Designing a minibinder against the McjB C-terminal domain

The target is the microcin J25-processing protein McjB C-terminal domain-containing protein from Microbacteriaceae.

Target sequence: MNFDDVRATVDDVIEAMFKTHPYEHLFVRDGWPAASCESVAVAVAAVLEDRDLGQWTMVTAGRPGEANGHAWLELRDDDGTVLFSIDYTLYQFPELSSGPFVGEGCTPAVYEFTDVRSEGSVWEWDWLGDETQPSRRLIRAVRAQLAEAEDEN

Starting minibinder: HRDRDRGRSPEDRERDREIQRELDEKYEDIMKNGDDRDEIKEFIKEINARLNELRDKLKDVEENDYDEELLEEYYRQMRSLQIHLETLRHR

Predicted complex (target, then binder):
């Protein structure tokens, strides 16, 4: 697996999200990265699959005593070892990080968000919904932006 | 909700605000009292349906008879609902 291609893809997806119309994900224009962890995870995982860059596990988890949770992507080997994590919105928790985590091993979030709620393919995530739902619209919008960027070249 | 020939009157705007207040109140009630996962699932569906309606209204305003104040109001409502969605999905 070429992790430089993974990093480039993450950057491309984030840039594409910022170019979509704000009604597809309002937080790109105001409050970023609040309320964005799931949107980033589903969009990044979809495009990584489009580019044949692996099957990523979306993890959603909470922490004790808190209503809010967090979500991120992991690339795991056959033994379940986390090889690489994409936690682009980690810095929404300034006590945990000053920036995104996109790198080998586990995100720092694993030590705080210990109450795992779901893990699996983004396509099996309970809240992804059908083709009319906001998360699905966002994936399509991101794909369209990336296709436009390629045509400009 | 697709019969939107009259979507911009003062009465329509007040109805939109009323719907938003009702959704916000239901959210607060669930956060305070609710642990029923079926209730949360049904509420998430309700929020998603409303977000789709607001998206269509916002697109119509941008393309037909631009009104910045109305757009800001729709953005504010959608943003509030997206915050609710993320919190509910982690319950």
């Amino acid at each position: 697996m070429n992790f430089d291609d993974v990093r480039a893809t993450v950057d491309d997806v984030i840039e594409a999200m910022f170019k979509t119309h704000p009604y597809e994900h309002l937080f790109v224009r105001d409050g970023w990265p609040a309320a964005s962890c799931e949107s980033v995870a589903v969009a990044v995982a979809a495009v990584l699959e489009d580019r044949d860059l692996g099957q990523w596990t979306m993890v959603t988890a909470g922490r004790p005593g808190e209503a809010n949770g967090h979500a991120w992507l992991e690339l795991r080997d056959d033994d379940g070892t986390v090889l690489f994590s994409i936690d682009y919105t980690l810095y929404q928790f300034p006590e945990l990080s000053s920036g995104p985590f996109v790198g080998e091993g586990c995100t720092p979030a694993v030590y705080e968000f210990t109450d795992v709620r779901s893990e699996g393919s983004v396509w099996e995530w309970d809240w992804l919904g059908d083709e009319t739902q906001p998360s699905r619209r966002l994936i399509r919008a991101v794909r369209a932006q990336l296709a436009e960027a390629e045509d400009e070249n | 909700h697709r019969d939107r020939d009259r979507g911009r009157s003062p009465e329509d705007r007040e109805r939109d605000r009323e719907i938003q207040r009702e959704l916000d109140e239901k959210y607060e009630d669930i956060m305070k009292n609710g642990d029923d996962r079926d209730e949360i699932k049904e509420f998430i569906k309700e929020i998603n349906a409303r977000l789709n309606e607001l998206r269509d209204k916002l697109k119509d305003v941008e393309e037909n008879d631009y009104d910045e104040e109305l757009l800001e109001e729709y953005y504010r409502q959608m943003r509030s609902l997206q915050i609710h969605l993320e919190t509910l999905r982690h319950r």

All structures and binding outcomes here are computed predictions, not laboratory measurements.

The first mutant changes the binder's K to R at position 59 and Y to Q at position 75, and is predicted to weaken binding greatly. Y75, on helix 3, originally lies against the target's P22 and L26, while K59, on helix 2, only grazes target Y23. Losing the aromatic ring is a plausible cause, but the mutant has no reliable pose to inspect. The starting sequence remains the working design.

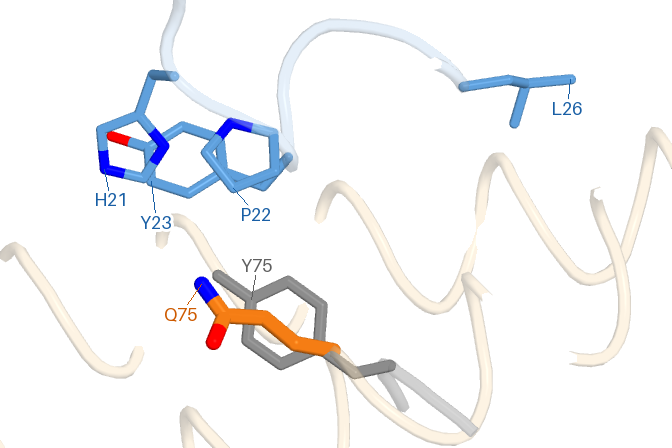
Y75Q with target H21, P22, Y23 and L26, showing the old side chain in gray, the new in orange and target residues in blue. Throughout, dashed lines are the polar contacts of just the one model drawn; only those that persist from model to model count as bonds in the text.

Changing R to Y at position 55 and I to L at position 83 is predicted to strengthen binding. R55, on helix 2, forms a salt bridge with target E24 but sits near the positive target R137. Tyrosine rests against both and against target Y23, and hydrogen-bonds to E24, probably keeping a polar link without the repulsion. L83 covers target F27 as isoleucine did. Both mutations enter the working design.

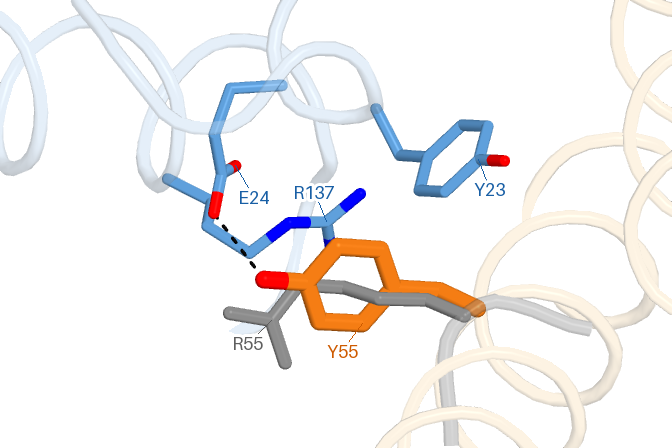
R55Y with target Y23, E24 and R137.

Next come I to V at position 44, E to K at position 86 and H to F at position 90, which together are predicted to strengthen binding. V44 keeps the contact with target W127. K86 stays beside target A35, reaches N68 and hydrogen-bonds to the G69 backbone. At the end of helix 3, F90 gives up histidine's hydrogen bond to target E38 but spreads across T60, A61 and N68 as well as G69 and H70. The broader coverage may explain the gain, though no mutation is tested alone. All three are carried forward.

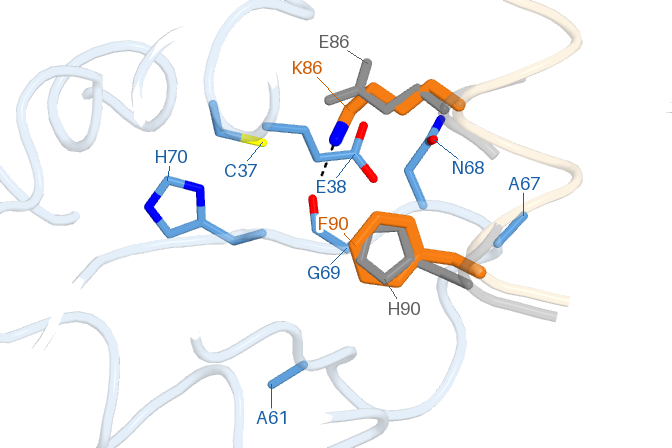
H90F and E86K with target C37, E38, A61, A67, N68, G69 and H70.

With E to D at position 62 and R to F at position 91, the prediction is much weaker binding. E62, on helix 2, hydrogen-bonds to target H21 and touches Y23. Aspartate has the same charge but makes no lasting contact, perhaps because it is a carbon shorter. The binder's last residue, 91, only brushes target R117 in either form. Neither mutation is kept.

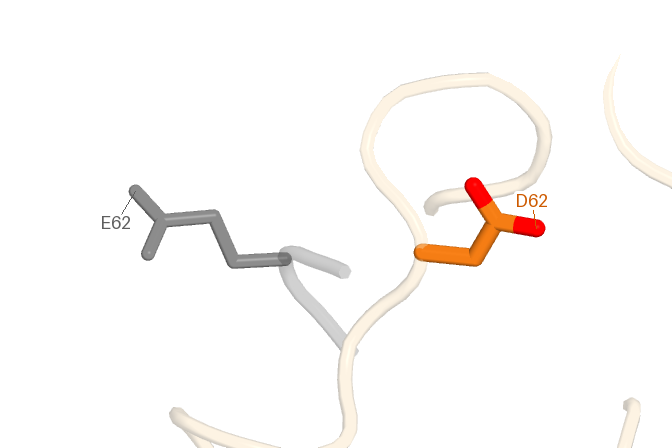
E62D, with the earlier binder overlaid on the mutant's pose.

A mutant with I to M at position 40 and E to R at position 72 is predicted to weaken binding and is set aside. Residue 40 stays at the fringe of target W127. Reversing the charge at 72 removes a salt bridge to target R29, the likelier cause, and the bridge from binder R37 to target D126 also disappears.

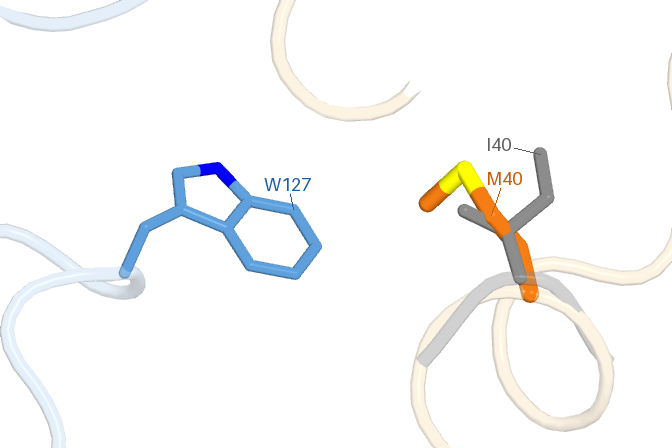
I40M with target W127.

Combining K to Y at position 59, Y to M at position 75 and R to L at position 89 is predicted to weaken binding sharply. In the working design, Y75 touches target Y23, L26 and R29 and hydrogen-bonds to the L26 backbone. R89 pairs with target E38 while lying against W125 and W127. Neither replacement can supply those polar links, but without a trustworthy pose the explanation is tentative. The mutant is dropped.

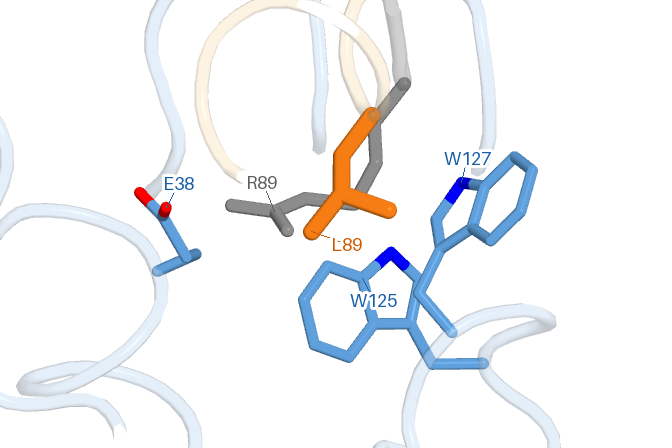
R89L with target E38, W125 and W127.

For K to E at position 32, R to K at position 79 and F to S at position 90, the model predicts weaker binding. Residue 32 is away from the interface. K79 still touches target F27 and trades a hydrogen bond to the D30 backbone for a salt bridge with D30. Serine hydrogen-bonds to the target's A67 backbone and touches N68, but leaves most of phenylalanine's patch uncovered, probably the larger cost. The working design stands.

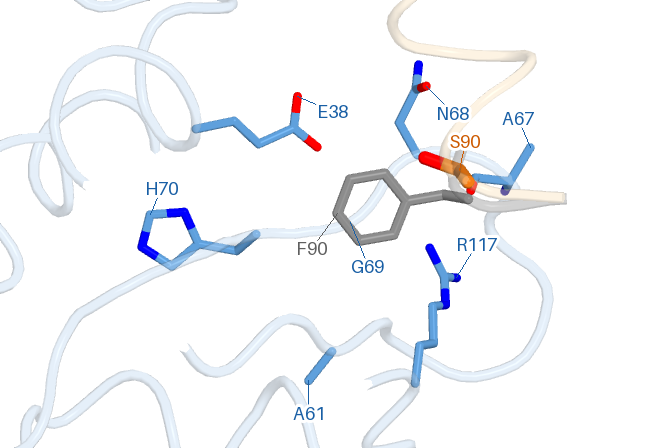
F90S with target E38, A61, A67, N68, G69, H70 and R117.

The mutations E to R at position 72, Y to P at position 75 and R to E at position 89 are predicted to weaken binding severely. The salt bridge to target R29 is lost again. Proline touches only target Y23 and may distort helix 3, while E89 puts a negative charge beside target E38, where arginine offered an attraction. Any of these could contribute, and all are discarded.

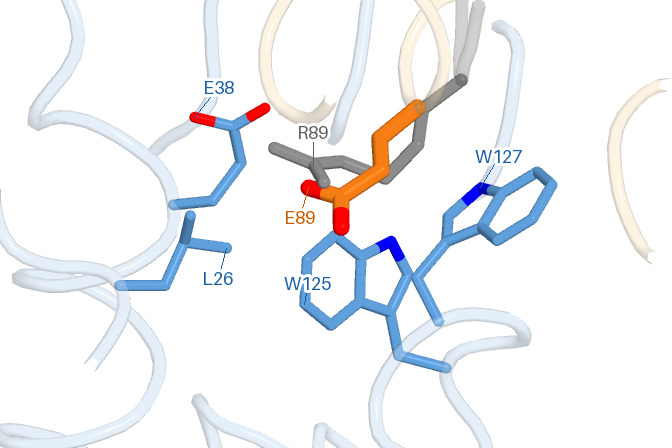
R89E with target L26, E38, W125 and W127.

Swapping E to Y at position 62 and Q to S at position 82 leaves predicted binding about the same. Y62 loses the hydrogen bond to target H21 but settles against P22 and Y23, suggesting that reaching this loop matters more than carrying a negative charge. S82 keeps target F27 and lets go of L26. With no clear gain, the working design is unchanged.

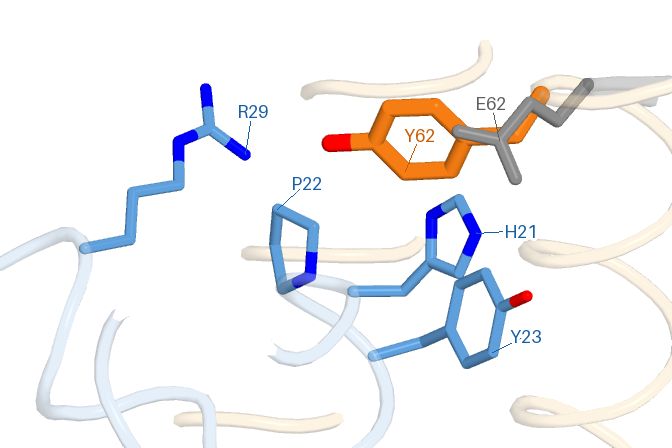
E62Y with target H21, P22, Y23 and R29.

Predicted binding weakens greatly with Y to Q at position 75, R to Q at position 79 and L to A at position 83. These residues line one face of helix 3 and cover the target's L26, F27, R29 and D30. Both glutamines now meet target Y23 instead, and alanine falls short of F27. Stripping large side chains from this partly hydrophobic stretch probably explains the loss, and none of the mutations is retained.

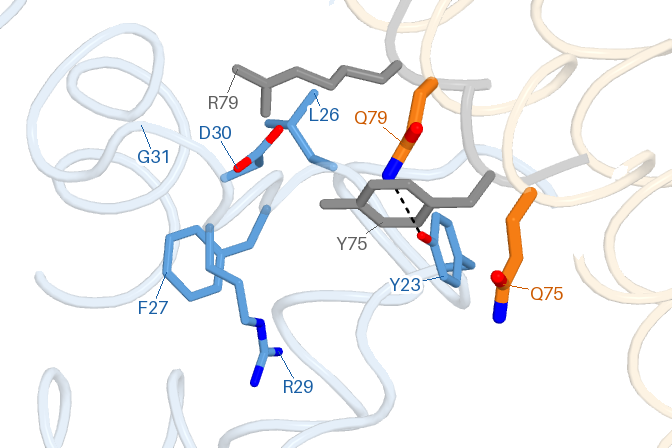
Y75Q and R79Q with target Y23, L26, F27, R29, D30 and G31.

Another mutant takes N to F at position 52 and F to W at position 90, and is predicted to weaken binding considerably. N52, on helix 2, hydrogen-bonds to target R137 and the T132 backbone, whereas phenylalanine can only lean against them. W90 covers much of the old patch and hydrogen-bonds to target E38, but binder K86 loses its bond to the target's G69 backbone. Lost hydrogen bonds or crowding by the larger ring could be responsible. The pair is rejected.

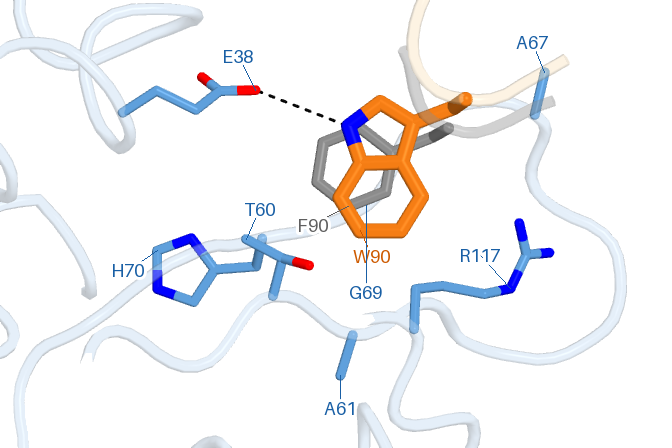
F90W with target E38, T60, A61, A67, G69, H70 and R117.

Replacing M with V at position 78 and Q with Y at position 82 is also predicted to weaken binding greatly. The short, branched valine loses methionine's contact with target L26. Y82 keeps L26 but meets target V28 instead of F27. Binder N52, Y55 and E72 lose polar links too, hinting that the whole binder shifts. The working design stays as it is.

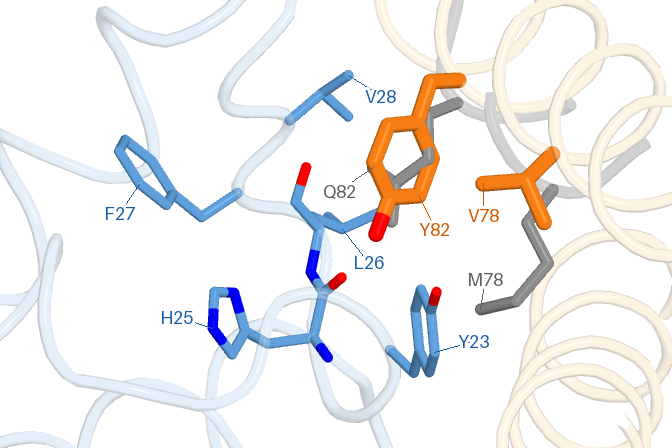
Q82Y and M78V with target Y23, H25, L26, F27 and V28.

Y to Q at position 55, with R to E at position 91, brings a large predicted weakening of binding and is not adopted. Q55 hydrogen-bonds to target R137 and the Y23 backbone but leaves E24, while E91 only skims target A67. The new bonds may not make up for the ring and its link to E24, although the charge reversal at 91 could also matter.

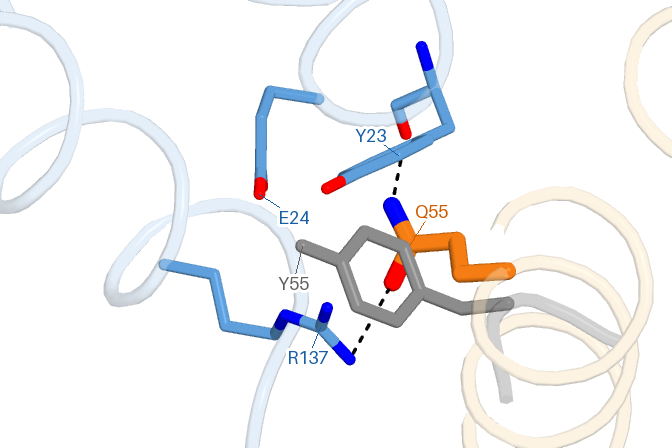
Y55Q with target Y23, E24 and R137.

The mutant with K to I at position 59 and K to Y at position 86 shows little change in predicted binding. Residue 59 remains peripheral. Y86 preserves lysine's contacts with target A35 and N68 and the hydrogen bond to the G69 backbone, and adds C37. A positive charge therefore seems unnecessary here, but the working design keeps both lysines.

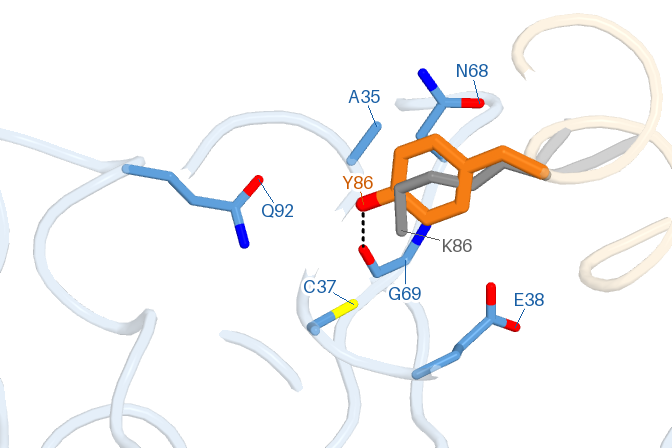
K86Y with target A35, C37, E38, N68, G69 and Q92.

Introducing Y to S at position 55 and E to K at position 62 is predicted to weaken binding by a wide margin. Serine hardly reaches target Y23, E24 or R137, and lysine, despite its length, scarcely meets H21. Binder R79 and L83 also come away from target F27, so loosening helix 2 may unsettle helix 3. Neither mutation goes forward.

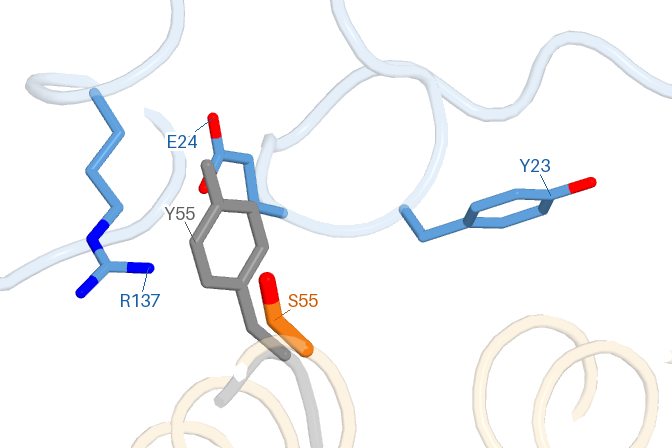
Y55S with target Y23, E24 and R137.

Changing D to T at position 24 and R to Q at position 76 is predicted to strengthen binding. Residue 24, on helix 1, stays clear of the target, and Q76 only grazes target R29. Removing a positive charge near R29 may help, and binder T87 gains contact with target A67, but the contacts offer no firm explanation. Both mutations are kept.

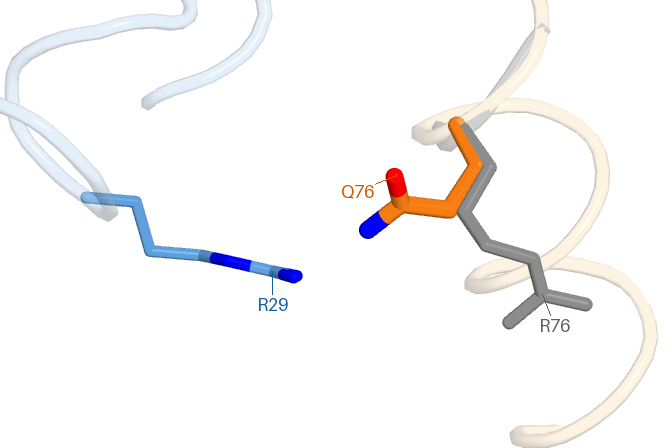
R76Q with target R29.

This is the best design overall, predicted to bind far more strongly than the start, with a confidently modelled interface. It carries D24T, I44V, R55Y, R76Q, L83 in place of I83, E86K and H90F.

Final sequence: HRDRDRGRSPEDRERDREIQRELTEKYEDIMKNGDDRDEIKEFVKEINARLNELYDKLKDVEENDYDEELLEEYYQQMRSLQLHLKTLRFR

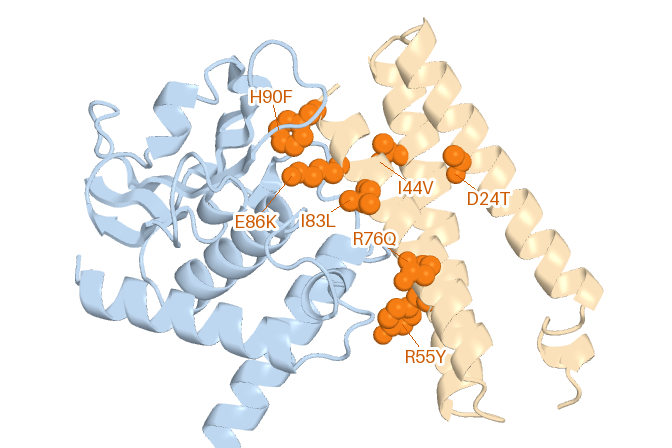
The final complex, with the target in pale blue, the binder in pale orange and side chains that differ from the start as orange spheres.

The predictions favor a binder that meets this target with helices 2 and 3, though the role of each position is inferred from mutations made in groups. On helix 2, they favor tyrosine at 55 against target Y23, E24 and R137, and hydrogen-bonding asparagine at 52. Position 62 suits glutamate or tyrosine, which both reach the loop around target Y23, and a modest hydrophobic residue at 44 covers target W127.

On helix 3, they favor Y75, M78, R79 and L83 over the target's stretch from L26 to D30, with glutamine or serine at 82. Charges should complement the target, with glutamate at 72 for R29 and arginine at 89 for E38. Lysine or tyrosine at 86 can bond to the target's G69 backbone, and phenylalanine at 90 covers the patch around A61 and H70.

The changes to avoid are those seen in mutants with weaker predicted binding: like charges facing target R29 or E38, loss of the ring at 55 or 75, shorter side chains at 78 or 83, aspartate or lysine at 62, bulky rings at 52 or 82, and serine or tryptophan at 90.